Scientist: The target is a DUF4412 domain-containing protein from a Marinimicrobia bacterium: MNANEGYLLNIKISQSHINQHFNSAGTLYYFQNKEYVFDSMKERITYKNGTIKTVNKVEKQIIYDSDIENNLNIFDLFSFKENRIEIKDSFIENEMQIIIFSLDDWGINAKMWTNPITGKPKRILINLSVDESISLDIISSKIASKMEVPIIDVNDYEIIDLRE

The starting design is an 82-residue minibinder: GVVIYIDDEKAKRLLALLDEAEAKTKDEEIQKIIRRLRRLVGYKGKDISYRPLLEDFGIEGYVKRKNPEVLEILKRFEEELL

The predicted pose of the binder on its target:
């Protein structure tokens, strides 16, 4: 698999945190070496070479951040080539294959629903604590190249740089 | 992200929380997070798009594993910020 080949996923993300709830929907372009673009109506998040670039389309701001070493973000789950995932159980329920797994390096337990015939994932639920969870719904997926990432014009956006 | 605004009084309270968190850990990755948040407070006086720590579960998870007390301080920081 070459560096320009990857996956395009249409996803919905729901996240609960303390007394807050966050929802987002958009297109995830995921490529080799932990490079990705998540594009939604309100923002675009780009990760490449340890830099996280967030384009806020509503406020017309570009925020630069640095990644945290030894960190796992939710989009790394799509690599499946990492030994960070340990399968705990797998069974069929309501015509879906359910896989229970853990991200032992991060102390995280997760549940995935897949189509038992195609093997395609449909949903991932990550339980961070009693009050904190992330749900990711995968609406569709296909193979894609970096050329398929839409170009956006941000020449007049304000830059906020939080990197060291 | 969420739009935030930091006035001078809020900046003082936010920096006090970061001083507290910095004093409770020697972990270099957490210190990088704290330095990033100090840079954020340096943008006081303007509207800023901010991404809560919860939208990056890897960061929250890492801090929780290394020092849950610091995680609680950073959650208070975020409550004050938002």
């Amino acid at each position: 698999m070459n560096a320009n080949e990857g996956y395009l996923l249409n996803i919905k993300i729901s996240q609960s945190h303390i007394n807050q709830h966050f929802n987002s929907a958009g297109t995830l372009y995921y490529f080799q070496n932990k490079e990705y673009v998540f594009d939604s109506m309100k923002e675009r998040i780009t990760y490449k070479n340890g830099t996280i670039k967030t384009v806020n389309k509503v406020e017309k701001q570009i925020i630069y951040d640095s990644d945290i070493e030894n960190n796992l973000n939710i989009f790394d789950l799509f690599s499946f080539k990492e030994n960070r995932i340990e399968i705990k159980d797998s069974f069929i329920e309501n015509e879906m294959q359910i896989i229970i797994f853990s991200l032992d390096d991060w102390g995280i337990n997760a549940k995935m629903w897949t189509n038992p015939i195609t093997g395609k994932p449909k949903r991932i639920l990550i339980n961070l604590s009693v009050d904190e969870s992330i749900s990711l719904d995968i609406i569709s997926s296909k193979i894609a190249s970096k050329m398929e990432v839409p170009i956006i014009d941000v020449n007049d956006y304000e830059i906020i740089d939080l990197r060291e | 992200g969420v739009v935030i605004y930091i006035d001078d009084e809020k900046a003082k309270r936010l920096l006090a929380l970061l001083d507290e968190a910095e004093a409770k850990t020697k972990d270099e990755e957490i210190q990088k997070i704290i330095r990033r948040l100090r840079r954020l407070v340096g943008y006081k006086g303007k509207d800023i798009s901010y991404r809560p720590l919860l939208e990056d579960f890897g960061i929250e998870g890492y801090v929780k594993r290394k020092n849950p007390e610091v995680l609680e301080i950073l959650k208070r920081f975020e409550e004050e910020l938002l």

Where does it sit?

Colleague: Its second helix lies against target Ile68, Ile160 and Leu162, a strand runs beside target Gln61, and its third helix reaches target Trp106, Leu128 and Ile134. All structures and binding outcomes here are computed predictions, not measurements.

Scientist: Binder Leu54 rests on target His17, its backbone hydrogen-bonding to Gln15. Does Leu54 to Met strengthen binding?

Colleague: No, predicted binding stays about the same, so Leu stays. Met only grazes those residues, suggesting this loop contact contributes little here.

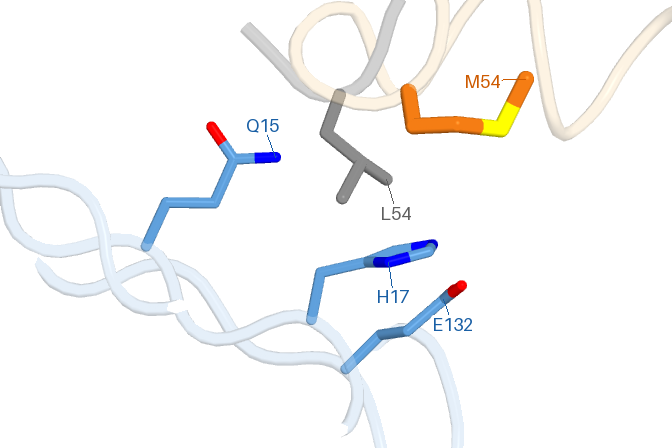
Leu54 to Met near target Gln15, His17 and Glu132, with the old side chain gray, the new orange and target residues blue. These views use one predicted model apiece and draw its polar contacts as dashes; some don't hold up in repeat predictions, and the text doesn't count them.

Scientist: Binder Glu60, in the third helix, sits near target Glu132. Gain, loss or no change from Glu60 to Tyr?

Colleague: A predicted gain, making this the current lead. Tyr packs against target Leu128 and Glu132 and hydrogen-bonds to the latter, probably replacing charge repulsion with attraction.

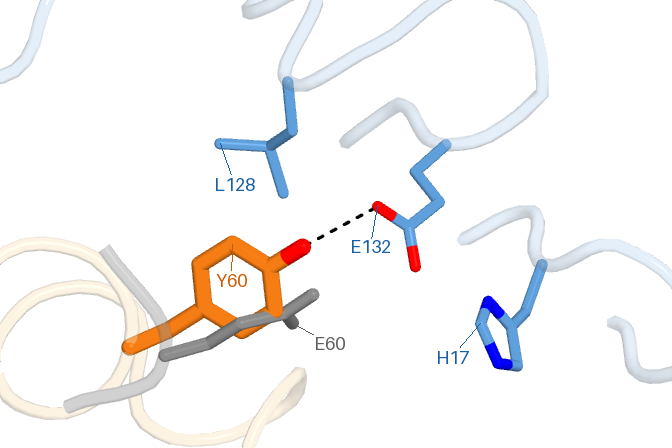
Glu60 to Tyr near target His17, Leu128 and Glu132.

Scientist: Take Tyr43 to Met, Lys46 to Glu, Lys64 to Glu and Arg65 to Met. Tyr43 touches target Ile160 and Leu162, Lys46 pairs with Glu158, Lys64 has no steady partner, and Arg65 meets Asp105 and Trp106. Would the binder hold more firmly?

Colleague: No, far less firmly in the prediction. It binds differently, with Glu64 and Met65 at target Lys12, while positions 43 and 46 lose contact. Losing ring packing and a salt bridge may contribute, but no substitution is isolated.

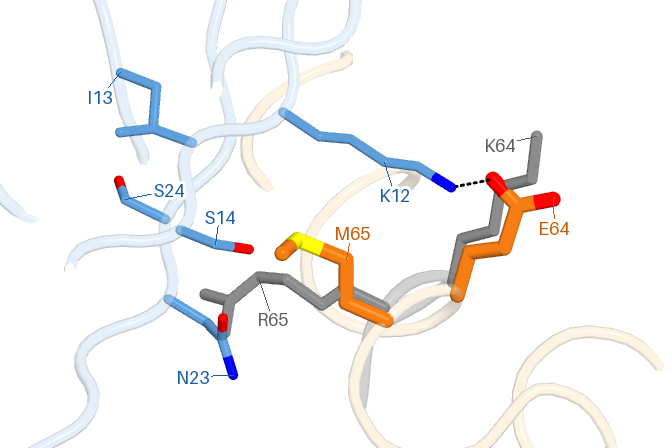
Arg65 to Met and Lys64 to Glu, designs superimposed, near target Lys12 and Asn23.

Scientist: Do Val2 to Leu, Ser49 to Asn, Pro52 to Ile and Ile59 to Asn strengthen binding? Ser49 hydrogen-bonds to target Asn56 and Gln61, Ile59 brushes Ile68, and the others lack steady contacts.

Colleague: No, modelled binding is similar, and the current lead stands. Asn49 keeps those bonds and Leu2 reaches target Phe22, but binder Tyr60 loses its hydrogen bond. The changes may cancel.

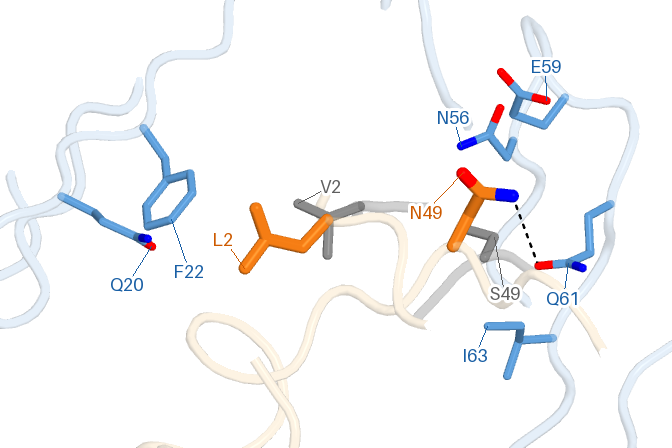
Ser49 to Asn and Val2 to Leu near target Phe22, Asn56 and Gln61.

Scientist: Binder Lys64 has no regular partner. Gain, loss or no change from Lys64 to Gln?

Colleague: A predicted loss. Gln just skims target Leu128, and the contacts don't explain the drop. Perhaps positive charge helps near this acidic target.

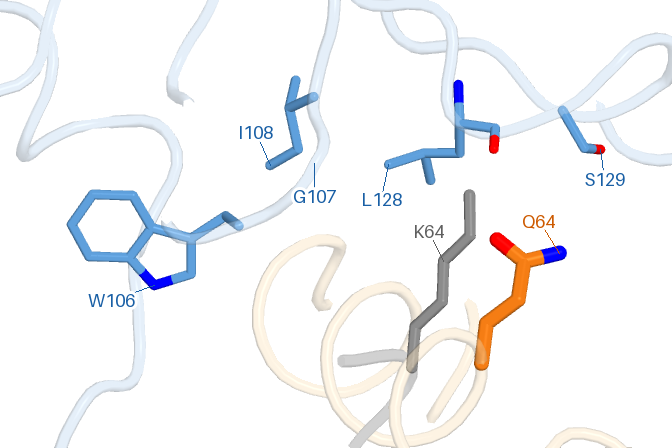
Lys64 to Gln near target Trp106 and Leu128.

Scientist: Consider Glu29 to Gln, Arg35 to Lys, Arg36 to Leu and Arg51 to Glu. Glu29 touches target Ile68, Arg36 pairs with Asp65 and touches Leu162, and Arg35 and Arg51 graze Glu164 and Ile45, respectively. Would the grip be firmer?

Colleague: No, it is predicted to be far weaker, with no reliable placement of the binder. That leaves no contacts to interpret and no single substitution to blame.

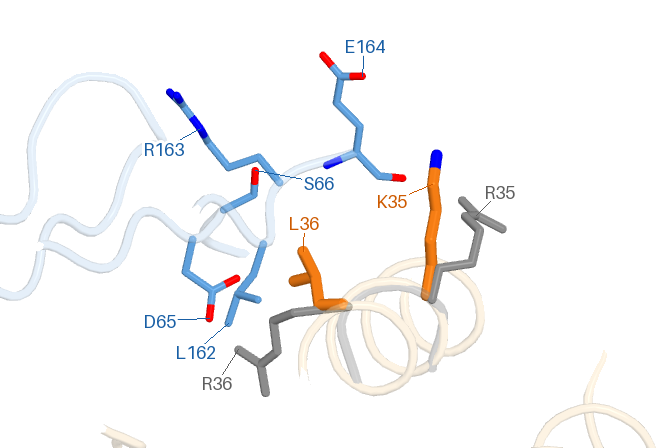
Arg36 to Leu and Arg35 to Lys, designs superimposed, near target Asp65, Leu162 and Glu164.

Scientist: Binder Phe57 nestles against target Leu128 and Ile134. Does Phe57 to Tyr strengthen binding?

Colleague: No, predicted binding weakens. The ring keeps both neighbors, so the likely cost is a hydroxyl in greasy surroundings.

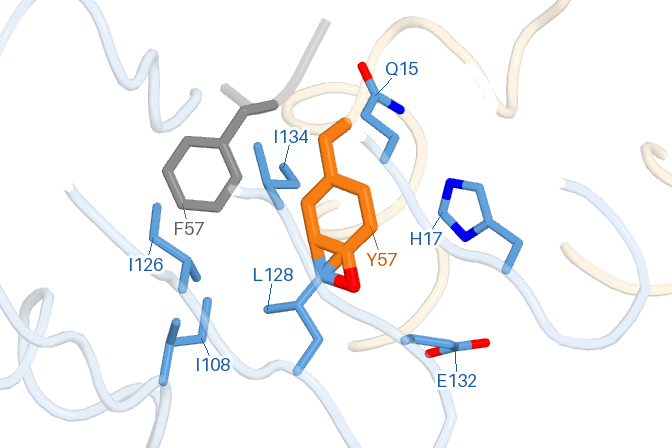
Phe57 to Tyr near target Ile126, Leu128 and Ile134.

Scientist: Gain, loss or no change from Gly58 to Asn with Glu78 to Asp? Gly58 lightly touches target Asn71, Leu72 and Trp106, while Glu78 has no steady contact.

Colleague: A computed gain, and this becomes the current lead. Asn58 packs against target Asn73 and hydrogen-bonds to Asn71 and the Ile74 backbone. Asp78 remains unengaged, so Asn58 is the likelier cause, though it isn't tested alone.

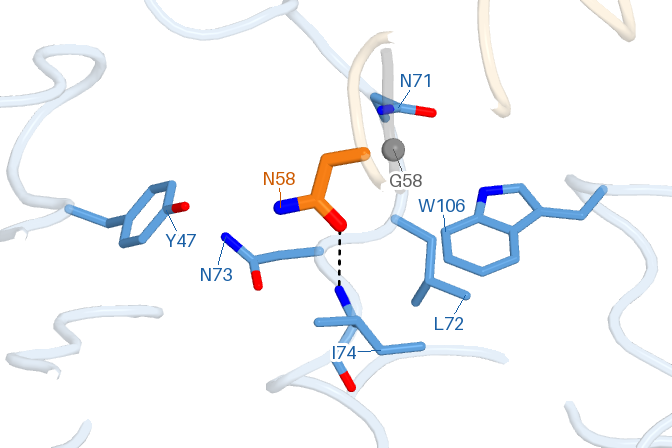
Gly58 to Asn near target Asn71, Asn73 and Ile74.

Scientist: Binder Lys75, in the fourth helix, grazes target Glu132. Would Lys75 to Met hold more firmly?

Colleague: No, about as firmly in the prediction, so Lys stays. Met finds no steady partner, and the old contact was probably too marginal to miss.

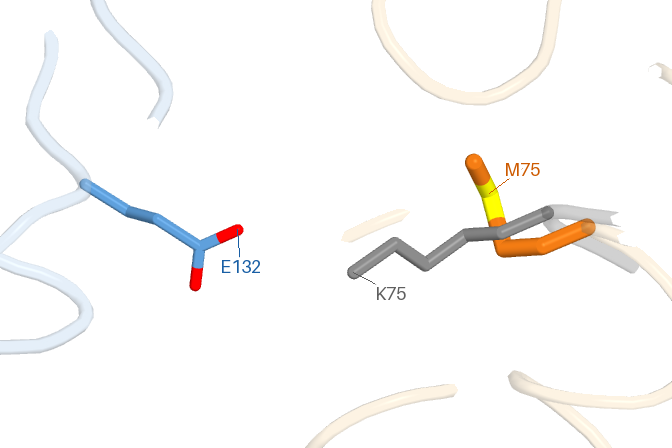
Lys75 to Met near target Glu132.

Scientist: Binder Arg51, in a loop, lies against target Ile45. Does Arg51 to Ala strengthen binding?

Colleague: No, predicted binding gets far weaker. Ala loses that contact, and binder Ser49 and Leu54 lose some of theirs. Arginine's long side chain may brace this whole stretch.

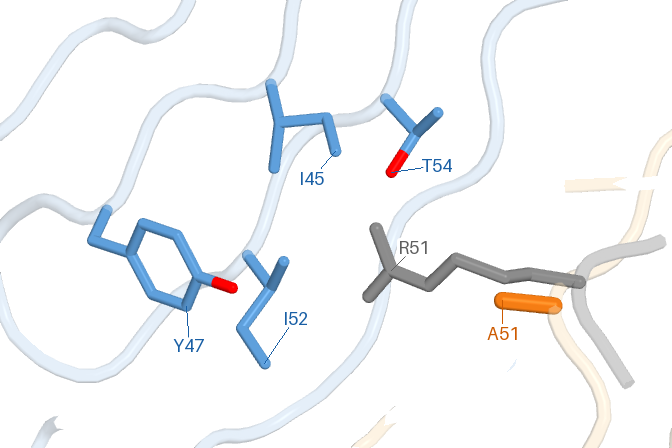
Arg51 to Ala near target Ile45, Tyr47 and Thr54.

Scientist: Gain, loss or no change from Arg36 to Met, Asp47 to Glu, Gly61 to Leu and Asp78 to Asn? Arg36 pairs with target Asp65 and contacts Ser66 and Leu162, Asp47's backbone bonds to Gln61, and the others have no steady contacts.

Colleague: A predicted gain, and all four enter the current lead. Met36 keeps its neighbors without the salt bridge, Glu47 keeps the backbone bond, and Asn78 brushes target Ile18. Leu61 now packs against target Ile108 and Leu128. Added hydrophobic contact plausibly helps, but the credit can't be divided.

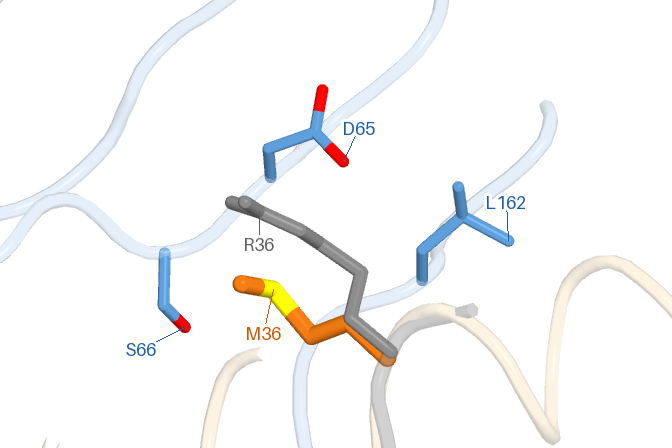
Arg36 to Met near target Asp65, Ser66 and Leu162.

Scientist: Take Ile48 to Leu, Ile59 to Ser, Leu61 to Met and Lys75 to Pro. Ile48 touches target Ile160, Ile59 touches Ile68, Leu61 meets Ile108 and Leu128, and Lys75 now pairs with Glu132. Would the binder hold more firmly?

Colleague: No, less firmly in the model. Leu48 keeps its contact, but Ser59 hardly reaches target Ile68, and Met61 trades Ile108 for Trp106. Pro75 loses the salt bridge and may distort its helix. Any of these could contribute.

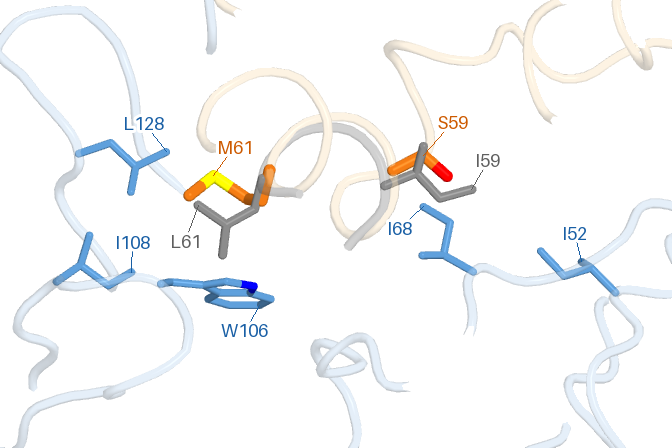
Leu61 to Met and Ile59 to Ser near target Ile68, Trp106, Ile108 and Leu128.

Scientist: Do Met36 to Arg and Leu61 to Gln strengthen binding? Met36 lies against target Asp65, Ser66 and Leu162, and Leu61 against Ile108 and Leu128.

Colleague: No, predicted binding is far weaker, although Arg36 regains its salt bridge. Gln61 shifts from target Leu128 toward Trp106. A polar amide probably suits that hydrophobic patch poorly, but Arg36 may share the blame.

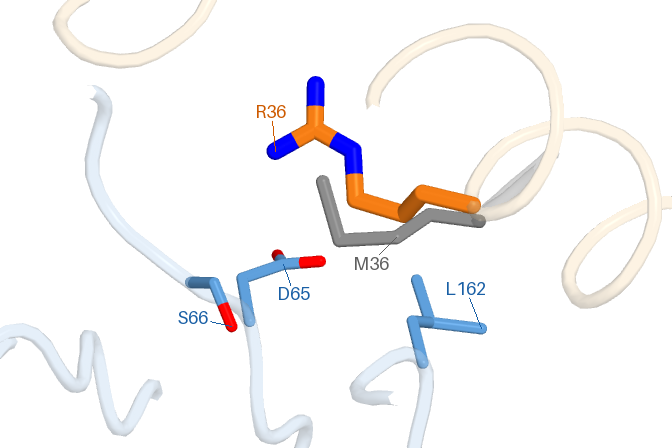
Met36 to Arg near target Asp65, Ser66 and Leu162.

Scientist: Binder Arg35 forms a salt bridge with target Glu164. Gain, loss or no change from Arg35 to Lys?

Colleague: Essentially no predicted change, so Arg stays. Lys makes no steady contact, suggesting this bridge to the target's tail is dispensable.

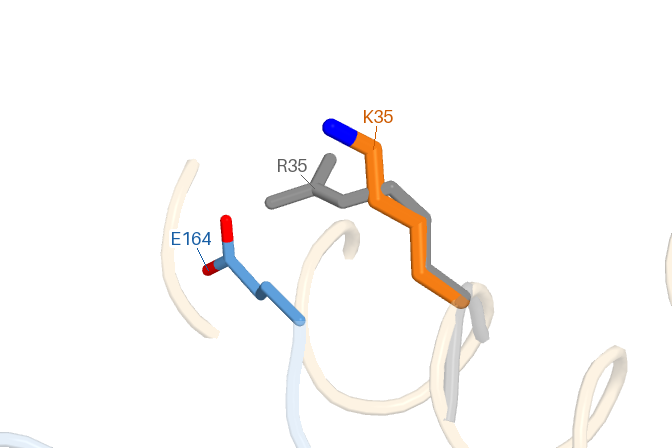
Arg35 to Lys near target Glu164.

Scientist: Binder Leu40 and Tyr43 both touch target Leu162, and Tyr43 also meets Ile160. With Leu40 to Val and Tyr43 to Phe, would the hold be firmer?

Colleague: No, it is predicted to be far weaker. Both keep their partners, although binder Ser49 loses hydrogen bonds to target Asn56 and Glu59. The shorter side chain or missing hydroxyl may shift the fit, but the contacts don't say which.

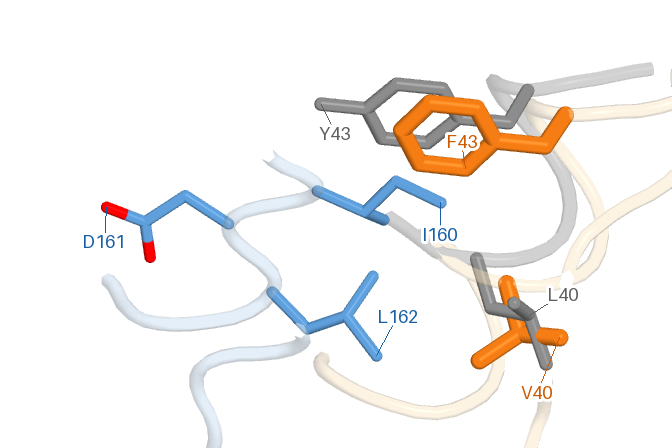
Tyr43 to Phe and Leu40 to Val near target Ile160, Asp161 and Leu162.

Scientist: Binder Tyr50 rests on target Leu162, and Leu82 grazes Gln20. Do Tyr50 to His and Leu82 to Phe strengthen binding?

Colleague: No, modelled binding weakens. His50 scarcely reaches target Leu162, Phe82 has no steady contact, and the binder loop loses backbone bonds to target His17. The smaller, more polar ring may cover the leucine less well, though its effect isn't isolated.

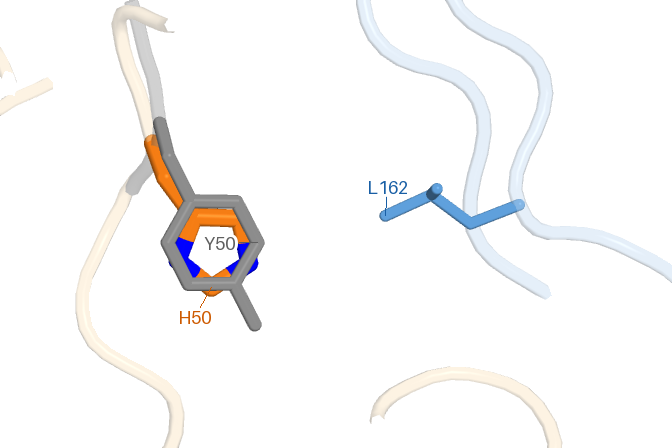
Tyr50 to His near target Leu162.

Scientist: Which candidate is best overall?

Colleague: The one carrying Met36, Glu47, Asn58, Tyr60, Leu61 and Asn78, predicted to bind far better than the start: GVVIYIDDEKAKRLLALLDEAEAKTKDEEIQKIIRMLRRLVGYKGKEISYRPLLEDFNIYLYVKRKNPEVLEILKRFNEELL

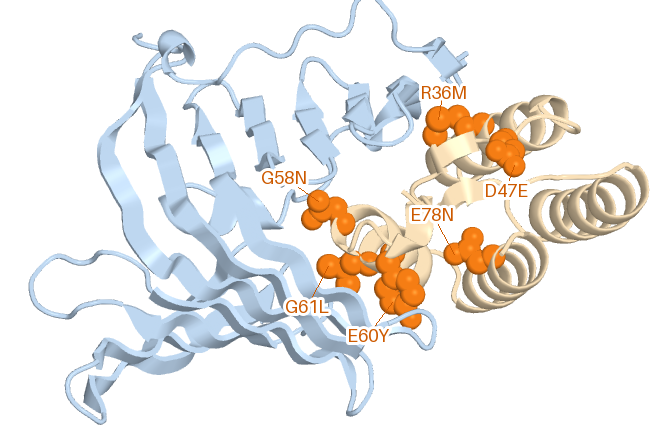
The final complex, target pale blue and binder pale orange, with side chains that differ from the start as orange spheres.

Scientist: So what does this target want?

Colleague: The predictions favor covering two hydrophobic patches. Binder Phe57 and Leu61 cover the one formed by target Ile108, Leu128 and Ile134. Binder Met36, Leu40, Tyr43, Ile48 and Tyr50 cover target Ile160 and Leu162, though those positions changed only in groups.

Around the patches, they favor hydrogen-bonding side chains, with binder Tyr60 facing target Glu132 and Asn58 reaching the backbone of target Ile74. They also favor keeping the binder's long, positive Arg51 and Lys64, while the charges at 35 and 75 seem to matter less.

They argue against an acid facing target Glu132, a hydroxyl on binder Phe57 and shortening binder Arg51 to Ala. Less certainly, they disfavor a polar residue at binder position 61 and smaller side chains against target Leu162.